Interviewer: What are the two starting sequences?

Designer: The target is a tetratricopeptide repeat protein from Erwinia amylovora, or possibly one domain of it. Target: SGQDSMLPLAKSLFQHLLKQDDRNSELWLKLSGLYNMAHDLAREERCLQNAIQRDAANAVNILRMATVYSHTGRLEEAKALCQKALKGQLSAI
The binder is a nanobody, numbered straight along the chain rather than by an antibody scheme. Starting binder: QVQLAESGGGLVQPGGSLRLSCSASGGIDSLDVIGWYRQAPGKQRELVASILIRGSGTTNYADSVKGRFTISRDNVEKRVYLEMNNLKPEDTAVYYCNAERRVYEYWGQGTQVTVSS

In silico complex, binder last:
Amino acid sequence: SGQDSMLPLAKSLFQHLLKQDDRNSELWLKLSGLYNMAHDLAREERCLQNAIQRDAANAVNILRMATVYSHTGRLEEAKALCQKALKGQLSAI
Amino acid sequence: QVQLAESGGGLVQPGGSLRLSCSASGGIDSLDVIGWYRQAPGKQRELVASILIRGSGTTNYADSVKGRFTISRDNVEKRVYLEMNNLKPEDTAVYYCNAERRVYEYWGQGTQVTVSS
Repeated sequence: SGQDSMLPLAKSLFQHLLKQDDRNSELWLKLSGLYNMAHDLAREERCLQNAIQRDAANAVNILRMATVYSHTGRLEEAKALCQKALKGQLSAI
Repeated sequence: QVQLAESGGGLVQPGGSLRLSCSASGGIDSLDVIGWYRQAPGKQRELVASILIRGSGTTNYADSVKGRFTISRDNVEKRVYLEMNNLKPEDTAVYYCNAERRVYEYWGQGTQVTVSS
């Protein structure tokens, strides 16, 4: 359908932008959203790994990865990730 | 540049099994994700299964194949397999191995799977 044909175009755009700047956390996060919509948990996780690596304290990245960890039974890893983000947030105050 | 090679396709009766294999030039260990897509005539290419290579080993499956297909990594042979069981005529398609490394995506040439009586 029309929505299905737009997902490959959007994906190609984000991949192109990441080829120019693969250190941009927000681009990795947006690409993870496309993989979430495509129901590809493995590729979603990969993109979130890259997003977190570039912006470890960003709550949106953390919550998205915690959801992925929950779906794969890795609740202790999700907890640790959230605790680390909260510690970084408090340090910045 | 990564070159992907598929093998294991063929003709099988309904209820039968096939195992597809994907290998990569330079080996699979440097890749981030490997997956299988399929495309039937007149239909859009669709995700079948994927496996996270760099990291946890997270696997993912399309609803239509859950419980029948298994994606796995063989660390000795350095291959990714798609084990397809209880095959149905609607599984008939060209199956493509796909891989990502960093920002780059790679596709194999495809292998035909035909499920017919």

Interviewer: Where does the nanobody sit, and how do we know?

Designer: These structures and binding calls are computed, not measured. In the model, the nanobody covers helices and nearby loops of the target. CDR1 places Asp32 and Val33 by the target's Arg43 and Arg46. CDR2 and its flanks meet the stretch from His39 to Arg46, plus Arg74. CDR3 spans Arg43 to Lys11, with Val103 against Leu18, Lys19 and Trp28. The target side is rich in charge, with greasy patches between.

Interviewer: Start with CDR1. What about Val33Arg?

Designer: In the parent, Val33 packs against the target's Arg43 and Arg46. The mutation is predicted to be strongly deleterious, so the parent stays. The model no longer places the binder with any confidence, so there are no new contacts to read. A likely reason is charge: the new arginine would face two target arginines.

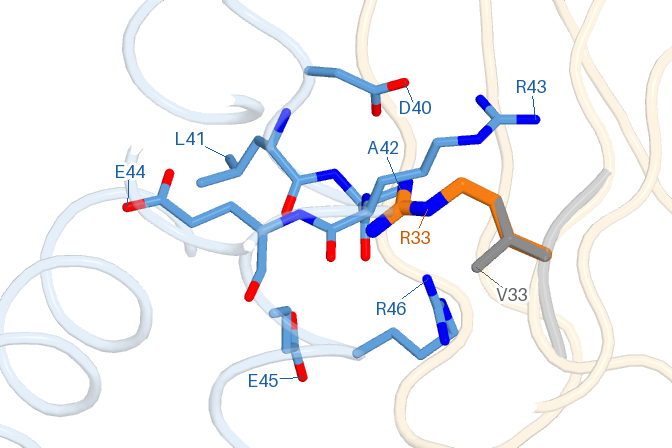
Val33Arg laid onto the parent's pose, with the old side chain gray, the new one orange, and the target's Asp40, Leu41, Ala42, Arg43, Glu44, Glu45 and Arg46 blue. Each close-up shows one of several predicted models, with close polar atoms joined by dashes; some don't hold up in repeat predictions, and the text doesn't count them.

Interviewer: Gly35Ser, also in CDR1?

Designer: Gly35 has no side chain and makes only slight contact with the target's Arg43. The variant is predicted to bind better, and serine is carried forward. Ser35 now hydrogen-bonds to Arg43, as does the binder's Tyr37, while Val33 and Leu52 gain packing on Ala42. Arg102 loses a backbone hydrogen bond to Arg46. The gain probably reflects a small polar group placed beside a charged one.

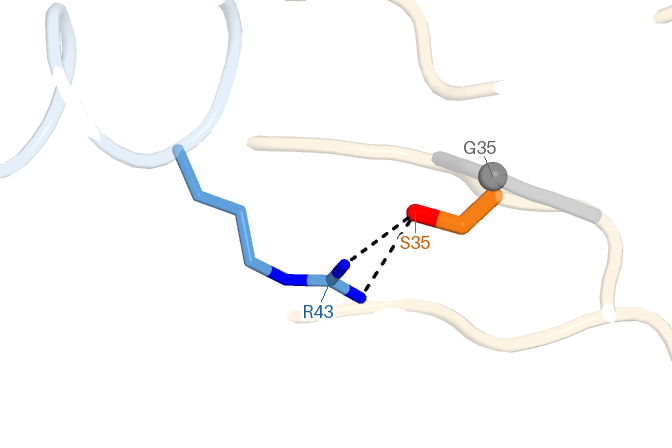
Gly35Ser beside the target's Arg43.

Interviewer: In CDR3, how does Glu100Leu fare?

Designer: Glu100 looks well employed: it packs on the target's Arg43, forms a salt bridge with it, and hydrogen-bonds to Tyr35. Even so, computed binding goes up with leucine, which joins the parent. Leu100 keeps only the packing on Arg43. Nearby, Glu105 picks up a salt bridge with Arg43 and a hydrogen bond to Gln15, and Val103 reaches Gln15. Hydrogen bonds from Ser35 and Tyr37 to Arg43 drop out. Perhaps a greasy side chain suits this spot better than a charged one, with Glu105 answering the arginine instead.

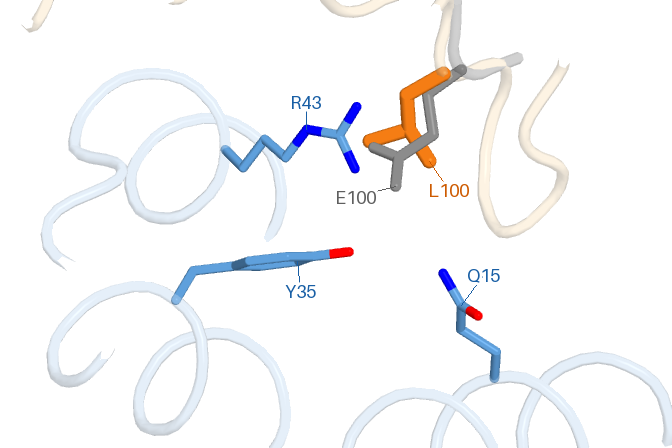
Glu100Leu with the target's Gln15, Tyr35 and Arg43.

Interviewer: Now a pair: Leu52Asp with Val103Tyr.

Designer: Leu52, in CDR2, packs on the target's Ala42, Glu45 and Arg46. Val103, in CDR3, packs on Gln15, Leu18, Lys19 and Trp28, and its backbone hydrogen-bonds to Gln15. The pair is far inferior by the score, and the parent stands. Asp52 forms a salt bridge with Arg46 but sits near Glu45, a like charge. Tyr103 keeps most of the valine's contacts, while Thr58 loses Leu41 and Tyr104 loses Lys19. The acid near Glu45 may contribute, but the pair can't tell us which mutation does the damage.

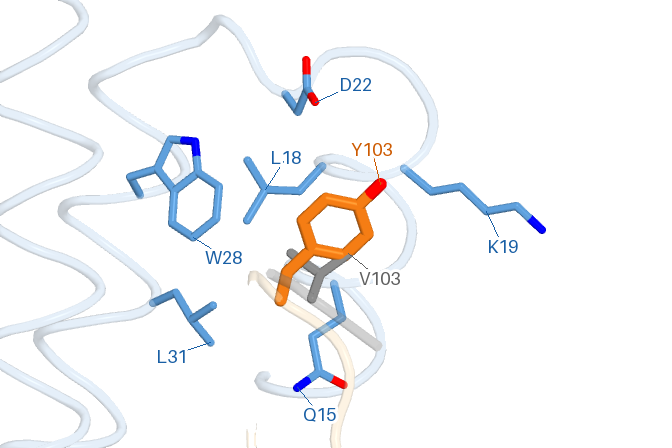
Val103Tyr with the target's Gln15, Leu18, Lys19, Asp22, Trp28 and Leu31.

Interviewer: Leu100Asp together with Tyr104Phe?

Designer: Leu100 packs on the target's Arg43, and Tyr104 packs on Lys19. The double variant is predicted to diminish binding, so neither mutation is kept. Asp100 gains a salt bridge with Arg43, and Phe104 still packs on Lys19. But Glu105 loses both its salt bridge with Arg43 and its hydrogen bond to Gln15. One reading is that two acids compete for one arginine, though the effects of the two mutations can't be separated.

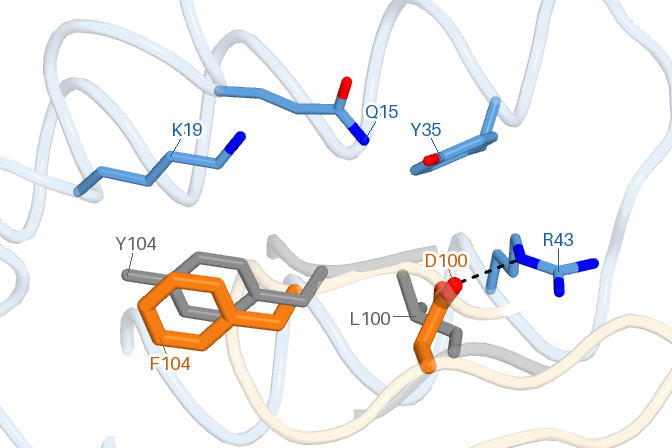
Leu100Asp and Tyr104Phe with the target's Gln15, Lys19, Tyr35 and Arg43.

Interviewer: Back to position 35: what does Ser35Asp do?

Designer: In the current parent, Ser35 only grazes the target's Asp40 and Arg43. The mutation is predicted to be neutral, and serine stays. Asp35 packs on Arg43 and forms a salt bridge with it, but it also sits close to Asp40. Attraction to one and repulsion from the other may roughly cancel.

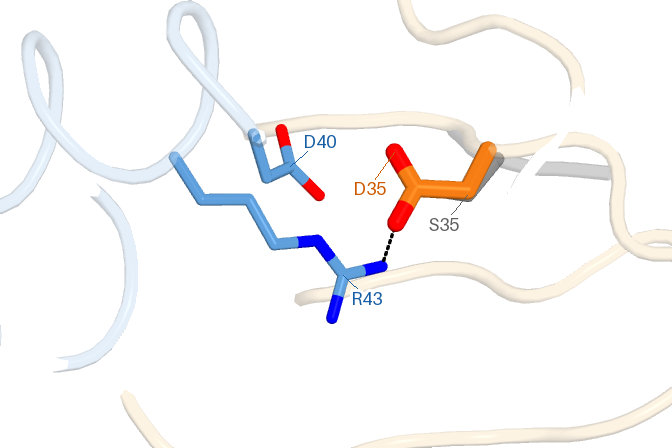
Ser35Asp with the target's Asp40 and Arg43.

Interviewer: Another pair: Leu31Ile and Arg54Lys?

Designer: Leu31, in CDR1, has no steady contact with the target. The binder's Arg54, in CDR2, packs on the target's Arg46 despite the like charge. Together the two mutations are predicted to boost binding, and both enter the parent. Ile31 still has no steady contact, and Lys54 packs on Arg46 just as arginine did, like charge included. The contacts don't explain the gain, and the pair doesn't show which mutation matters.

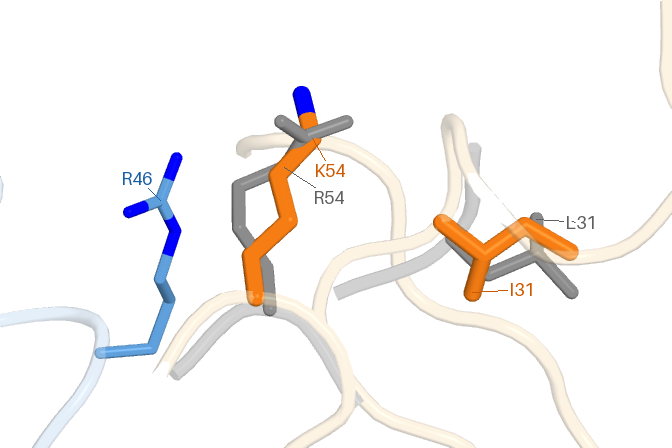
Leu31Ile and Arg54Lys with the target's Arg46.

Interviewer: Asp32Arg reverses a charge in CDR1. What happens?

Designer: Asp32 packs on the target's Arg46 and forms a salt bridge with it. The variant is predicted to bind much worse, and aspartate is retained. The model loses its confident placement, leaving no reliable new contacts. Swapping an attractive charge for a repulsive one beside Arg46 is the probable cause.

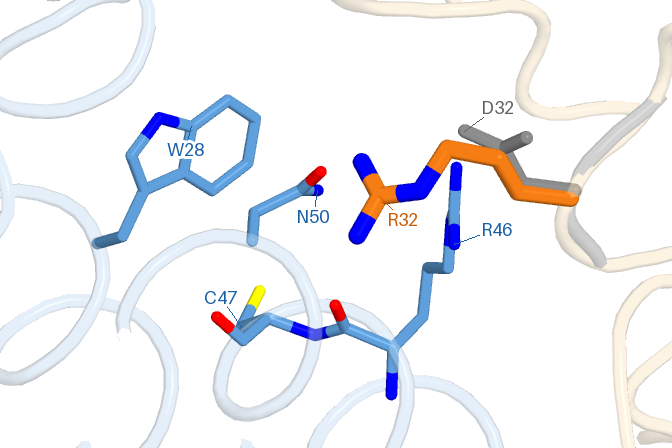
Asp32Arg laid onto the parent's pose, with the target's Trp28, Arg46, Cys47 and Asn50.

Interviewer: And Leu52Val, a mild trim in CDR2?

Designer: Leu52 packs on the target's Ala42, Glu45 and Arg46. Mild or not, computed binding goes down sharply, and leucine stays. Val52 touches only Ala42. Around it, Thr58 loses Leu41, and Asn60 loses its packing on Asp40 and its hydrogen bond to the backbone of Ala42. Val33 and the backbone of Lys54 pick up contacts with Arg46, apparently not enough to compensate. Valine is shorter, so it likely fills this spot less well.

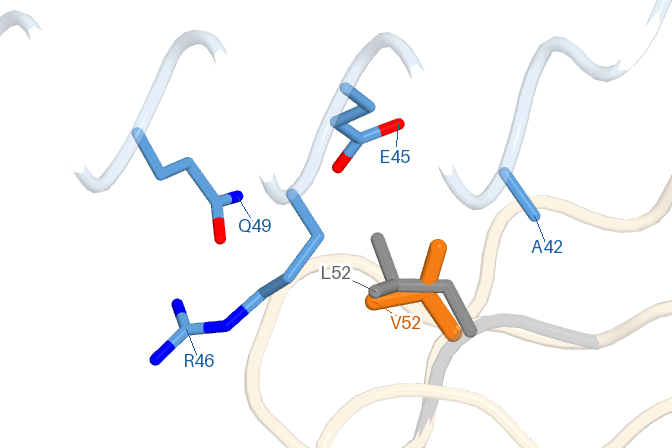
Leu52Val with the target's Ala42, Glu45, Arg46 and Gln49.

Interviewer: What about Ser50Val?

Designer: Ser50, in CDR2, hydrogen-bonds to the target's Asp40. Its replacement is predicted to be severely deleterious, so the parent is unchanged. The whole pose shifts, and Val50 ends up against the target's Leu63 and Cys82. Leu47 and Asn60 lose their packing on Asp40, and Asn60 also loses its hydrogen bond to the backbone of Leu41. Valine's side chain can't hydrogen-bond to Asp40, which may help explain why the original placement isn't held.

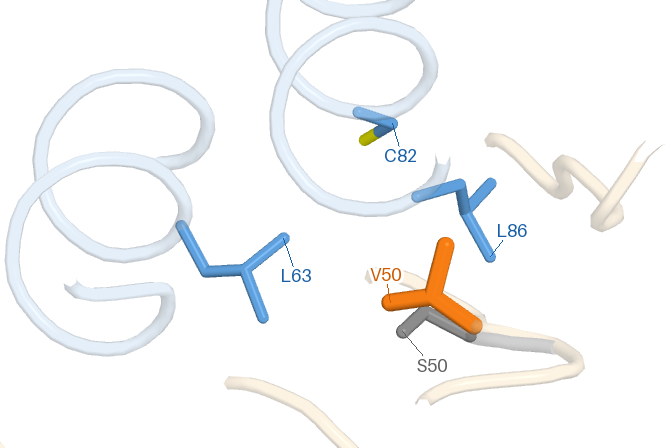
Ser50Val in its own pose, with the old binder laid onto it and the target's Leu63, Cys82 and Leu86 drawn.

Interviewer: Arg101Val, in CDR3?

Designer: Arg101 has no steady contact with the target. The score barely distinguishes the variant from the parent, which keeps its arginine. Val101 makes no steady contact either. That fits a side chain that takes little part in the interface.

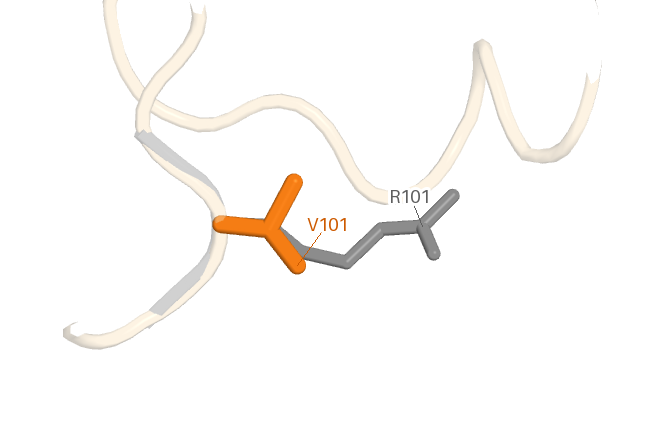
Arg101Val, with no target residue close enough to be drawn.

Interviewer: Its neighbour, then: Arg102Gly?

Designer: Arg102 forms a salt bridge with the target's Asp22 but also lies near the target's Arg54, a like charge. Removing the side chain is predicted to be neutral, and the parent keeps arginine. Gly102 makes only a slight contact with Trp28, while the backbone of the binder's Lys54 gains a hydrogen bond to Gln49. The arginine's attraction and repulsion may largely offset each other, so little is lost with it.

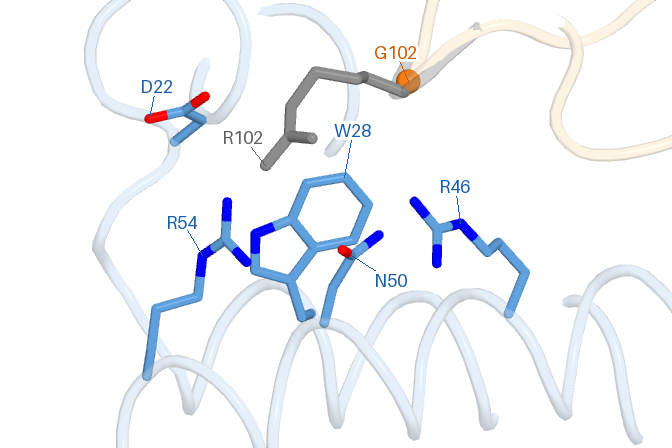
Arg102Gly with the target's Asp22, Trp28, Arg46, Asn50 and Arg54.

Interviewer: Position 100 again, with an aromatic: Leu100Phe?

Designer: Leu100 packs on the target's Arg43. Phenylalanine is far inferior by the score and is not adopted. It actually touches more of the target, packing on Tyr35, Arg43 and Cys47, but Glu105 loses its hydrogen bond to Gln15. The larger ring may simply be too bulky here, so extra contacts don't guarantee a better prediction.

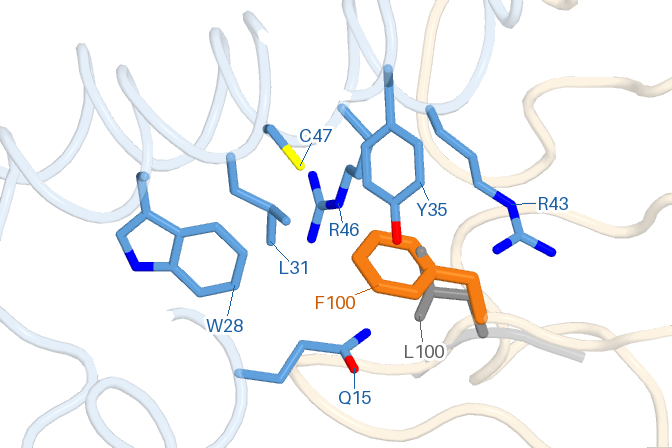
Leu100Phe with the target's Gln15, Trp28, Leu31, Tyr35, Arg43, Arg46 and Cys47.

Interviewer: Leu100Ile keeps the size and the greasiness. Does that work?

Designer: The leucine it replaces packs on Arg43. The variant is predicted to bind worse, and leucine remains. Ile100 still packs on Arg43, and Val33 gains packing on Arg46. However, Val103 and Glu105 both lose contact with Gln15. With size and polarity matched, the difference in side-chain shape is the likeliest cause.

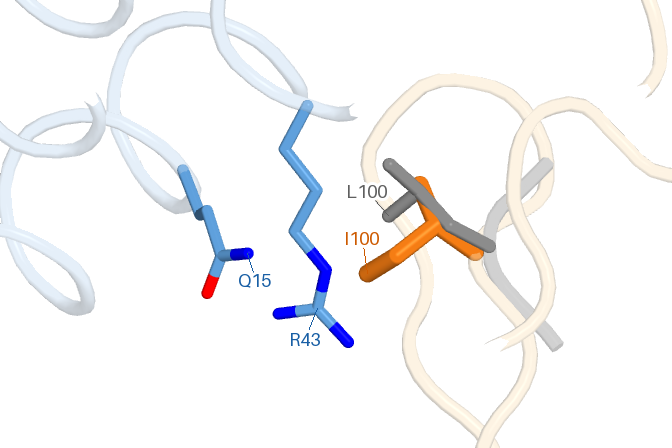
Leu100Ile with the target's Gln15 and Arg43.

Interviewer: Ile51Phe with Leu100Asn?

Designer: Ile51, in CDR2, lightly touches the target's Ala42, while Leu100 packs on Arg43. This pair is predicted to be deleterious, and the parent carries on unchanged. Phe51 still touches Ala42 only lightly. Asn100 packs on Arg43 and adds a hydrogen bond to it, yet Val103 loses Trp28 and Glu105 loses its salt bridge with Arg43. Losing that charge pairing may outweigh the new hydrogen bond, but the blame can't be divided between the two mutations.

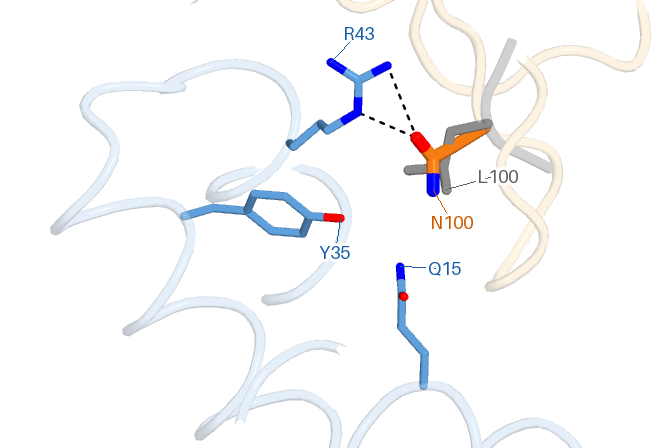
Leu100Asn with the target's Gln15, Tyr35 and Arg43.

Interviewer: And Leu52Phe with Thr58Leu?

Designer: Leu52 packs on the target's Ala42, Glu45 and Arg46. Thr58 packs on Leu41 and hydrogen-bonds to Glu45 and Arg74. Computed binding drops steeply, and neither mutation is accepted. The binder has no dependable placement, so there are no new contacts to interpret. A bulkier residue at 52 and the loss of a polar group at 58 could each hurt, and the pair doesn't separate them.

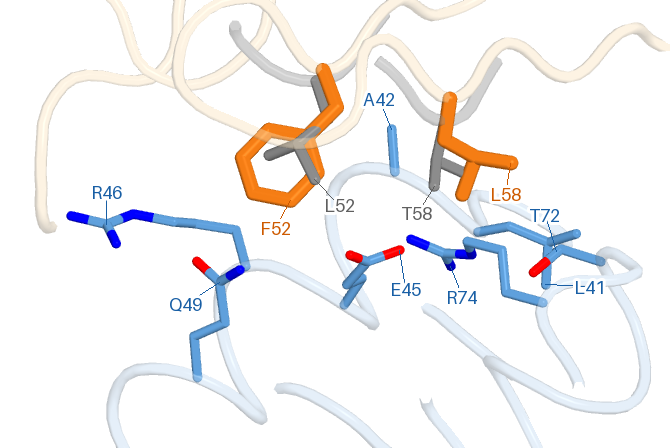
Leu52Phe and Thr58Leu with the target's Leu41, Ala42, Glu45, Arg46, Gln49, Thr72 and Arg74.

Interviewer: So which design stands at the end?

Designer: The best is the parent carrying Gly35Ser, Glu100Leu, Leu31Ile and Arg54Lys. It is predicted to bind far better than the starting nanobody, with a confidently modelled interface. Final binder: QVQLAESGGGLVQPGGSLRLSCSASGGIDSIDVISWYRQAPGKQRELVASILIKGSGTTNYADSVKGRFTISRDNVEKRVYLEMNNLKPEDTAVYYCNALRRVYEYWGQGTQVTVSS

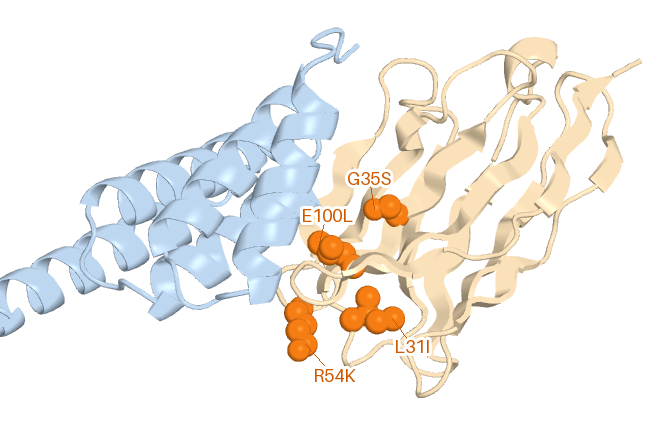
The whole final complex, with the target pale blue, the binder pale orange, and the side chains that differ from the start as orange spheres.

Interviewer: What does this target want from a binder?

Designer: The predictions favor matching its charges while keeping greasy contacts well fitted. In CDR1, they favor an acid at 32 to pair with the target's Arg46, and a small greasy residue rather than arginine at 33. At 35, serine beats glycine, and aspartate does about as well as serine.

In CDR2, serine at 50 suits Asp40, and valine there shifts the pose. Position 52 favors leucine: valine alone is much worse, while aspartate and phenylalanine fail only in pairs, so their own effects are less certain. Thr58 looks useful for its contacts with Leu41, Glu45 and Arg74, but it is never tested alone.

In CDR3, leucine at 100 is predicted to beat glutamate, isoleucine and phenylalanine. Aspartate and asparagine also do worse, though each comes with a second mutation. Val103 fills the patch around Leu18 and Trp28, and Glu105 pairs with Lys11 and Arg43; their contacts suggest keeping them, but neither is tested by itself. Positions 101 and 102 look tolerant of the changes tried.

What to avoid is new positive charge at 32 or 33, near Arg46, and a poor fit at 52 or 100. Lys54 shows that a positive residue near Arg46 isn't always excluded. And a new hydrogen bond or salt bridge is no guarantee of a better prediction if its neighbours lose theirs.